Shaping a minibinder against an alphaproteobacterial protein

The target is an NADH:ubiquinone oxidoreductase intermediate-associated protein 30 domain-containing protein from Alphaproteobacteria, possibly a single domain of it. Its site combines hydrophobic loops, a short helical segment and strands bearing aromatic and basic side chains.

Target sequence: MIRLLFCFIYLFISSSYSMALDFKMLKDENWSFFSDQVMGGKSTGTIEFLSSEKNYIRMSGNVSTENNGGFIQFRHRIKNKVNGNVSKIIIDAKGNNEYYYIHIRTRGTILPWQYYSKKFYATDTWTSVEINLSDFKRSSAFLRDKIKPSSIKSIAIVAFGKNHEAMIEISKITII

Starting 72-residue minibinder: DEAAGFKNFLDFIESSGELTRSMYPYYRAARRRVEEVEKKNGGKLTAAEEIEIERLLAKVFRKGFKKFDPFQ

Co-folded model of the target and the binder:
Amino acid sequence: MIRLLFCFIYLFISSSYSMALDFKMLKDENWSFFSDQVMGGKSTGTIEFLSSEKNYIRMSGNVSTENNGGFIQFRHRIKNKVNGNVSKIIIDAKGNNEYYYIHIRTRGTILPWQYYSKKFYATDTWTSVEINLSDFKRSSAFLRDKIKPSSIKSIAIVAFGKNHEAMIEISKITII
Amino acid sequence: DEAAGFKNFLDFIESSGELTRSMYPYYRAARRRVEEVEKKNGGKLTAAEEIEIERLLAKVFRKGFKKFDPFQ
């Protein structure tokens, strides 16, 4: 009896380290889209909130490197403080067999080009992509070298770096 | 980032019509530093120069510059 209670409490405490971003709401003000047009670029795109076997967000568009641009992205603003003991991000993604990036912004990322970035590949079937926070690279020497988890303010999915069609669907983002 | 990228961003800030009196000293200091780097080093920045310029630009944003908003 007492051993089972300690096992249950231990399992409950372990699960408190994870955070799943909310995909239940079709009109969630925490989700936004933007492109390199904010800096004079020519990329176009949109996001859609969709439901089939699961709820997901689809970003689609055309990435153009014209005018020193080359991105479209969608971002979730994190309302709650991320637990300082988390170490990875897990993304359930389905794409068009292209490379995408995760960008993380923190309290210390002030300027548009300030972020932490990691590349990933999105196949044309639903897959889970697991990335260690320690593998993210800072975009500027101004930033701390490593992400401080409790400082995380947003997570973005980014199509970047070349002329191409973007098509990616995300159904879950977990920080554990 | 090279000095040309910072010049383009400073031009964007200036053309935005959103610079205020409280932002202007930091904007002007950042532009002066970028111009000095161009004259001295042909636009190649040291890490220290990059950090200084980015600190000045961050002050512009902290004073309320909103035209570009990756977090808002």
């Amino acid at each position: 009896m007492i051993r089972l209670l300690f096992c249950f409490i231990y399992l409950f405490i372990s699960s408190s380290y994870s955070m799943a971003l909310d995909f239940k709401m079709l009109k969630d003000e925490n989700w936004s889209f933007f492109s390199d047009q904010v800096m004079g670029g020519k990329s176009t795109g949109t996001i859609e909130f969709l439901s089939s076997e699961k709820n997901y967000i689809r970003m689609s568009g055309n990435v153009s490197t014209e005018n020193n641009g080359g991105f479209i992205q969608f971002r979730h603003r994190i309302k709650n403080k991320v637990n300082g003991n988390v170490s990875k991000i897990i993304i359930d993604a389905k794409g068009n067999n292209e490379y995408y990036y995760i960008h993380i912004r923190t309290r210390g990322t002030i300027l548009p080009w300030q972020y932490y970035s990691k590349k990933f590949y999105a196949t044309d079937t639903w897959t889970s992509v697991e990335i260690n926070l320690s593998d993210f690279k800072r975009s500027s020497a101004f930033l701390r070298d490593k992400i401080k988890p409790s400082s995380i303010k947003s997570i973005a999915i980014v199509a970047f770096g070349k002329n191409h069609e973007a098509m990616i669907e995300i159904s879950k983002i977990t920080i554990i | 980032d090279e000095a040309a990228g910072f010049k383009n961003f400073l031009d964007f800030i200036e053309s935005s019509g959103e610079l205020t009196r409280s932002m202007y000293p930091y904007y002007r200091a950042a532009r002066r530093r970028v111009e000095e780097v161009e004259k001295k080093n042909g636009g190649k920045l040291t890490a220290a120069e990059e950090i200084e310029i980015e600190r000045l630009l961050a002050k512009v944003f902290r004073k309320g510059f909103k035209k570009f908003d990756p977090f808002q």

All structures and effects described here are predicted by a model, and none has been checked by experiment. Each variant changes the binder's parent sequence, meaning the best design so far, and its changes are carried forward only where stated.

Q: Binder Phe12, in helix 1, grazes target Val38. What does p.Phe12Ile do?

A: It is expected to enhance affinity and joins the parent sequence. Binder Ile12 and Phe9 both now rest against target Met39, suggesting that the smaller, branched side chain lets the helix settle against this methionine.

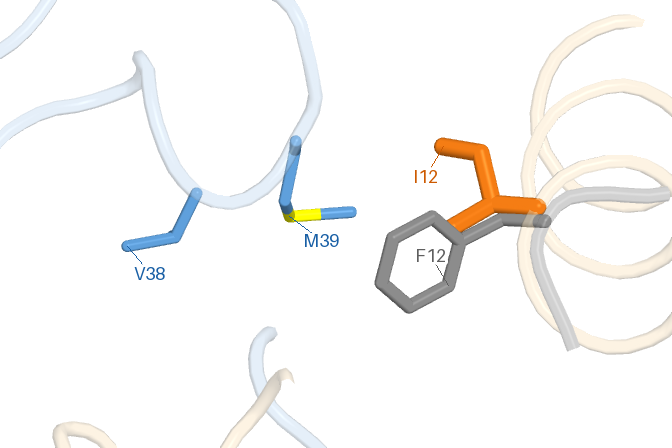
The p.Phe12Ile change near target Val38 and Met39, with the old side chain gray, the new one orange and target residues blue. Each close-up shows one of several predicted models, with close polar atoms joined by dashes; the discussion ignores those that don't recur across predictions.

Q: Binder Phe71, in the terminal loop, contacts target Phe34, Val38, Phe71, Arg105 and Pro112. How does p.Phe71Leu fare?

A: Predicted affinity is essentially unchanged. The leucine retains only target Phe34, so the contacts do not explain why it is tolerated.

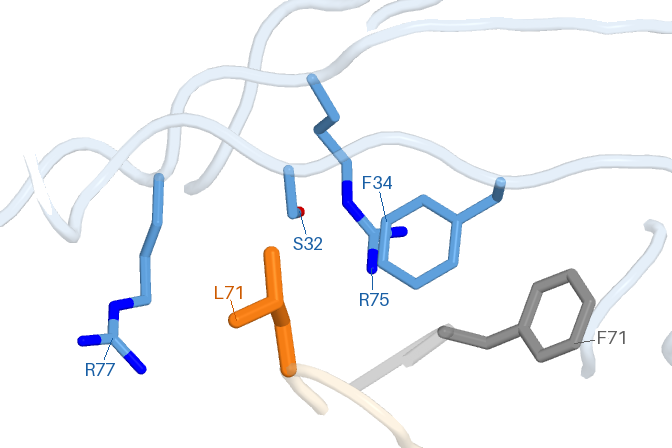
The p.Phe71Leu change near target Ser32, Phe34, Arg75 and Arg77, with the old binder overlaid on the new pose.

Q: Binder Phe6, in helix 1, lies against target Trp113. What if p.Phe6Trp accompanies p.Phe71Leu?

A: The pair is expected to reduce affinity. Binder Trp6 still meets target Trp113, and Leu71 reaches the patch around target Val38, but binder Phe9 loses target Met39 and binder Leu57 loses target Trp113. The larger ring may displace its neighbours, though its effect is not isolated.

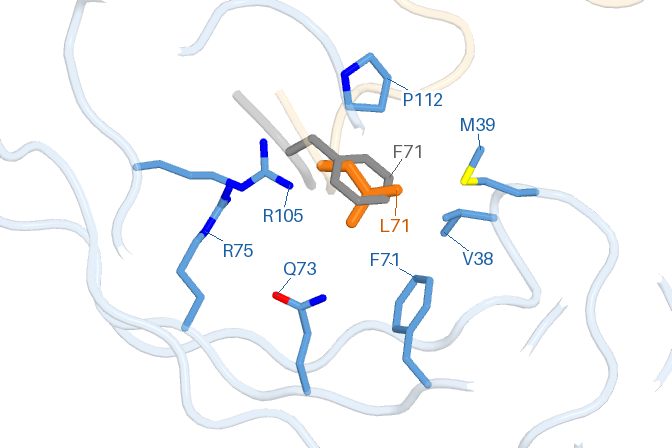
The p.Phe71Leu change near target Val38, Met39, Phe71 and Pro112.

Q: In binder helix 3, Ile51 contacts target Ala141 and Phe142, while Ala58 contacts target Ile110. What follows from p.Ile51Val with p.Ala58Tyr?

A: Together they are expected to reduce affinity greatly. No reliable bound arrangement emerges. Tyrosine may be too large for alanine's space, although shortening the isoleucine could also matter.

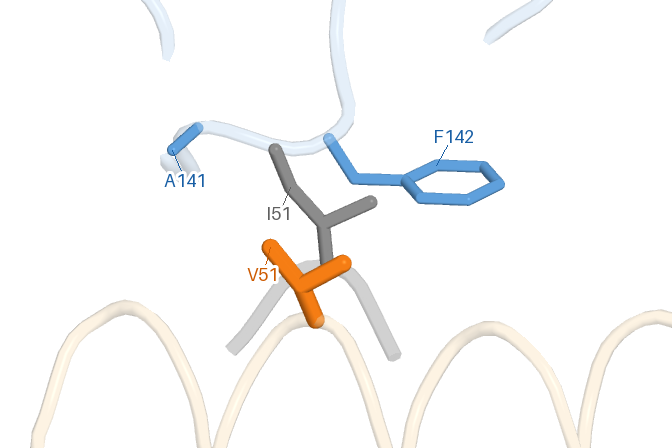
The p.Ile51Val change near target Ala141 and Phe142.

Q: Binder Arg62, in helix 3, meets target Ile110, and binder loop residue Phe68 meets target Met39 and Pro112. What about p.Arg62Ala with p.Phe68Asn?

A: A large reduction in affinity is expected. Neither replacement maintains a contact, and binder Phe61 loses target Pro112. Lost nonpolar packing is the likely cause, but the blame cannot be divided.

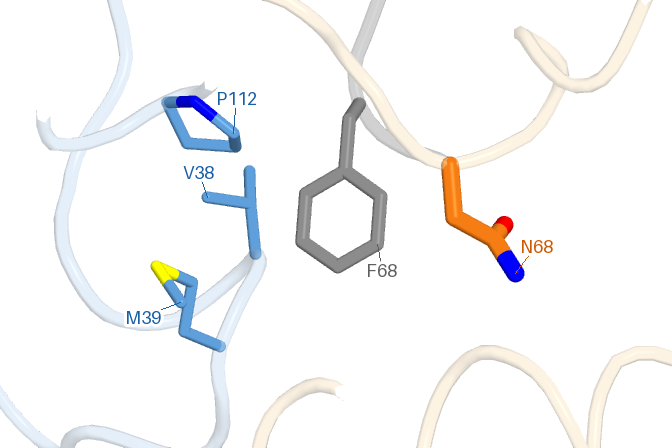
The p.Phe68Asn change near target Val38, Met39 and Pro112.

Q: Binder Phe6 contacts target Trp113, while binder Arg55, in helix 3, brushes target Phe142. How do p.Phe6Gln and p.Arg55Asn fare?

A: This variant is expected to reduce affinity sharply. Both replacements contact those same partners, but binder Ile51, Glu54 and Phe68 each lose packing, despite gains elsewhere. Polar amides may be poor companions for these aromatic rings.

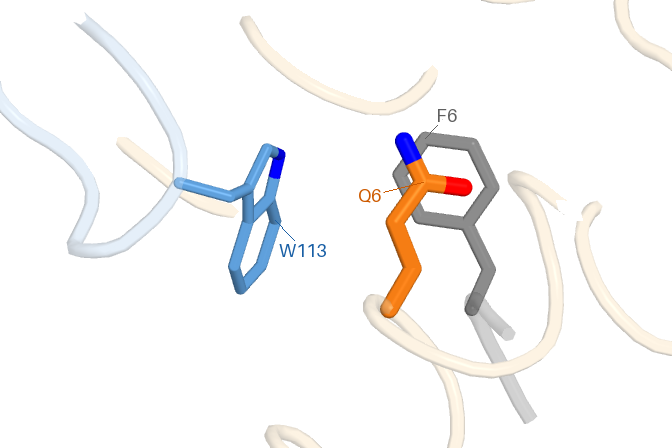
The p.Phe6Gln change near target Trp113.

Q: Binder Glu50, in helix 3, skims target Ser140 and Ala141, and binder loop residue Asp69 makes a backbone hydrogen bond to target Arg77. What do p.Glu50Asp and p.Asp69Arg do?

A: They are expected to enhance affinity, and both enter the parent sequence. Binder Asp50 lightly touches target Ser140, Ala141 and Phe142, while Arg69 only brushes target Arg75 and Arg77. These faint contacts do not explain the gain.

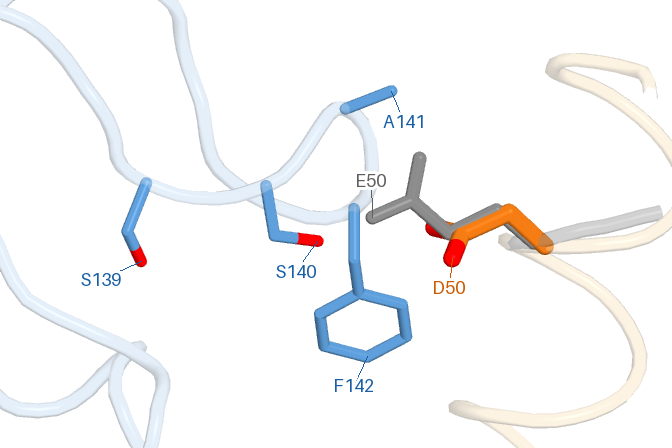
The p.Glu50Asp change near target Ser139, Ser140, Ala141 and Phe142.

Q: Binder Phe71 now contacts target Phe34, Val38, Met39, Phe71 and Pro112. What does p.Phe71Leu do in this setting?

A: Here it is expected to reduce affinity. Leucine keeps those partners and adds a backbone hydrogen bond to target Arg105, so the contacts offer no clear reason.

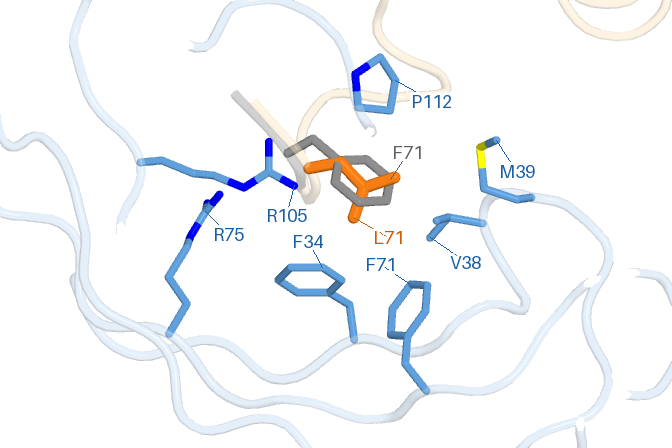
The p.Phe71Leu change near target Phe34, Val38, Met39 and Arg105.

Q: Binder Asp50 sits lightly against target Ser140, Ala141 and Phe142. What if p.Asp50Glu accompanies p.Phe71Leu?

A: Reduced affinity is expected. Binder Glu50 remains peripheral, while Leu71 loses target Pro112 and bonds through its backbone to target Arg105. The leucine change alone could account for the decline.

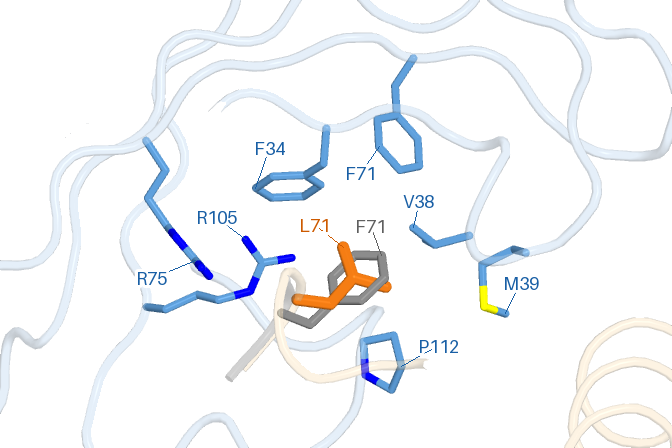
The p.Phe71Leu change near target Phe34, Met39, Arg105 and Pro112.

Q: Binder loop residue Lys67 hydrogen-bonds to the backbone of target Val38. What comes of p.Lys67Arg?

A: Affinity is expected to stay about the same. Arginine makes the same bond, so either basic side chain appears to serve.

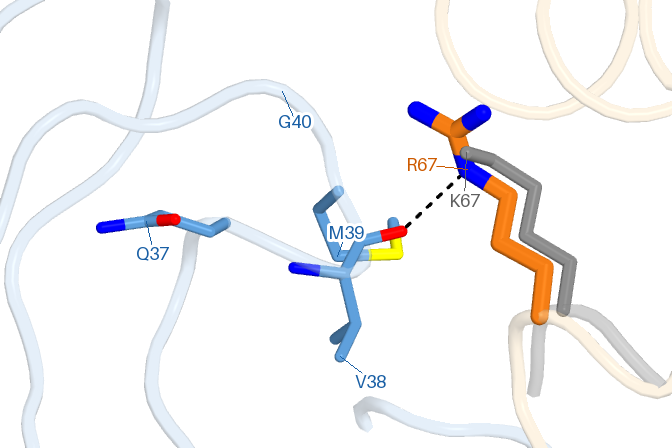
The p.Lys67Arg change near target Gln37, Val38, Met39 and Gly40.

Q: Binder Ala58 rests on target Ile110, and binder Phe68 on target Met39 and Pro112. How do p.Ala58Leu and p.Phe68Asn fare?

A: They are expected to reduce affinity greatly, and the binder cannot be placed with confidence. Crowding at position 58, loss of the ring at 68, or both may be responsible.

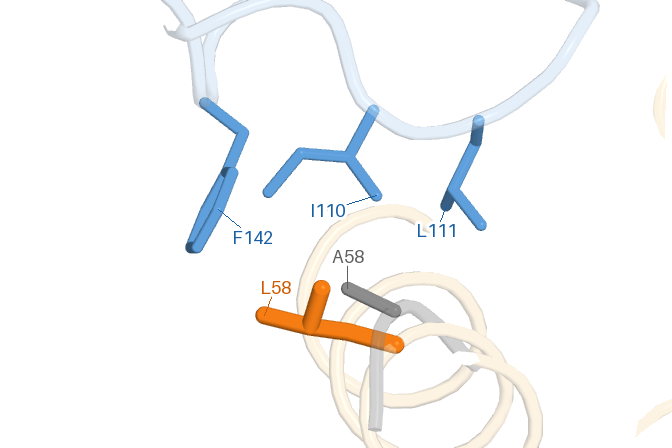
The p.Ala58Leu change near target Ile110, Leu111 and Phe142.

Q: Binder Phe71 covers the patch around target Phe34, and the binder's terminal Gln72 makes a backbone hydrogen bond to target Arg75. What about p.Phe71Leu with p.Gln72Leu?

A: The pair is expected to enhance affinity and joins the parent sequence. Binder Leu71 contacts target Phe34, Val38, Met39 and Phe71, with backbone bonds to target Arg75 and Arg105. Binder Leu72 lies against target Leu111 and Pro112, with a backbone bond to target Lys153. Since p.Phe71Leu alone is unfavorable in the same parent sequence, the added hydrophobic side chain at 72 probably drives the gain, perhaps in cooperation with its neighbour.

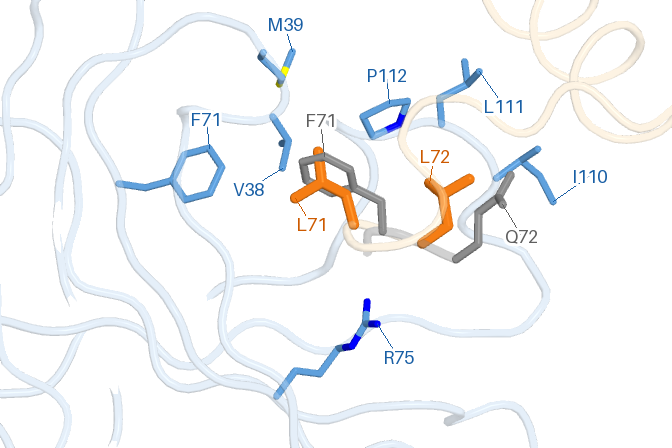
The p.Phe71Leu and p.Gln72Leu changes near target Val38, Met39, Arg75, Leu111 and Pro112.

Q: Binder Phe9, in helix 1, contacts target Pro112 and Trp113, while binder Arg69 grazes target Arg77. What do p.Phe9Tyr and p.Arg69Asp do?

A: They are expected to reduce affinity. Binder Tyr9 trades target Pro112 for Met39, and binder Glu54 loses its packing against target Trp113. Binder Asp69 remains marginal, so the rearrangement around the tyrosine seems the likelier cause.

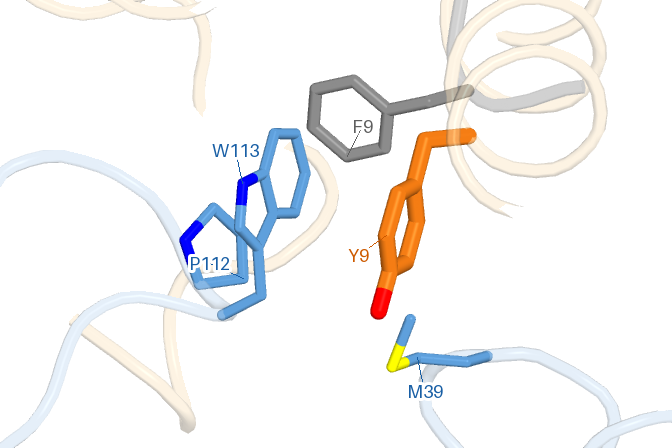
The p.Phe9Tyr change near target Met39, Pro112 and Trp113.

Q: Starting again with binder Phe9 against target Pro112 and Trp113, what does p.Phe9Tyr do alone?

A: It too is expected to reduce affinity. The same contact shifts recur, suggesting that the added hydroxyl fits poorly in this nonpolar spot.

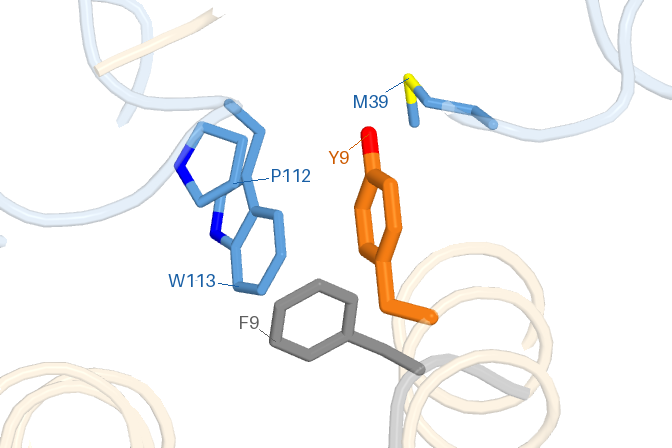
The p.Phe9Tyr change beside target Met39, Pro112 and Trp113.

Q: Binder Asp50 skims target Ser140, Ala141 and Phe142, and binder Lys67 now has no lasting contact. What follows from p.Asp50Glu with p.Lys67Arg?

A: A reduction in affinity is expected. Binder Glu50 stays peripheral, Arg67 finds no steady partner, and Ile51 loses target Phe142. The shorter aspartate may help seat helix 3, though this variant does not isolate it.

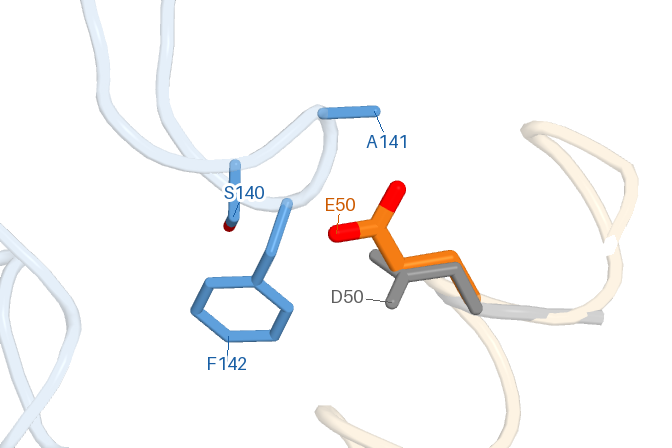
The p.Asp50Glu change near target Ser140, Ala141 and Phe142.

Q: Binder Phe6 lies against target Trp113. What does p.Phe6Val do?

A: It is expected to reduce affinity greatly. Valine makes no lasting contact and is probably too short to reach. Together with the glutamine and tryptophan variants, this suggests that both size and aromatic character matter here.

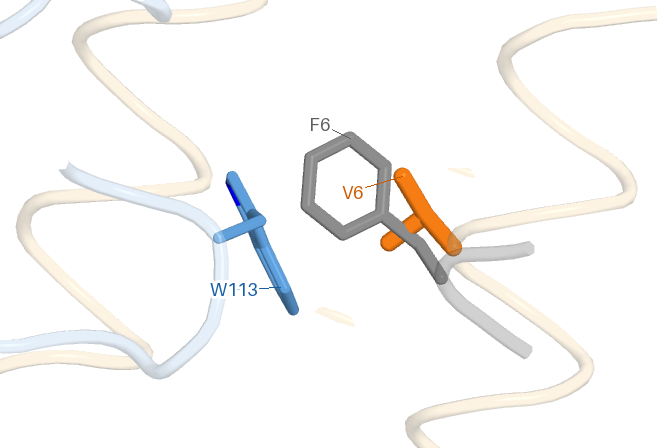
The p.Phe6Val change near target Trp113.

The best design carries p.Phe12Ile, p.Glu50Asp, p.Asp69Arg, p.Phe71Leu and p.Gln72Leu. Together these are expected to enhance affinity greatly over the start, and the interface is modelled with confidence.

Final sequence: DEAAGFKNFLDIIESSGELTRSMYPYYRAARRRVEEVEKKNGGKLTAAEDIEIERLLAKVFRKGFKKFRPLL

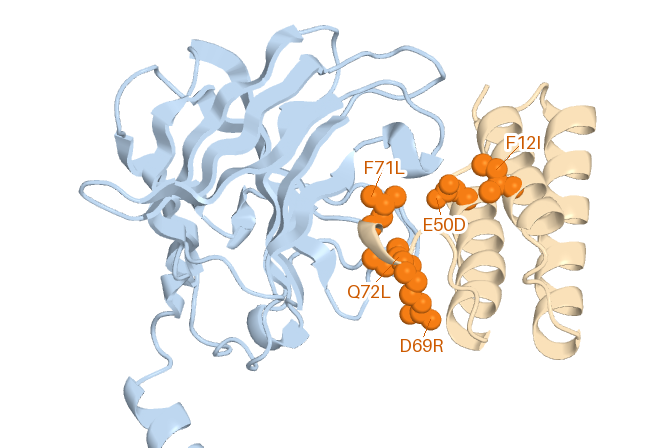
The final complex, with the target pale blue, the binder pale orange and side chains that differ from the start as orange spheres.

The predictions favor a binder that surrounds the target loop from Ile110 to Trp113 with nonpolar side chains: phenylalanines at binder positions 6, 9, 61 and 68, and leucines at 57 and 72. Binder Glu54, never varied, supplies hydrogen bonds to target Trp113, Gln114 and Ser140, while binder Ile51 covers target Ala141 and Phe142. Isoleucine at binder position 12 suits target Met39, and binder Leu71 is favored only alongside Leu72, where the tail's backbone engages the target's basic residues. Binder Asp50 and Arg69 are favored as a pair, for unclear reasons.

On the binder, the predictions argue against a short side chain at 6 or a hydroxyl at 9. Evidence from combined changes also cautions against bulk at 58 and polar replacements at 6 or 68.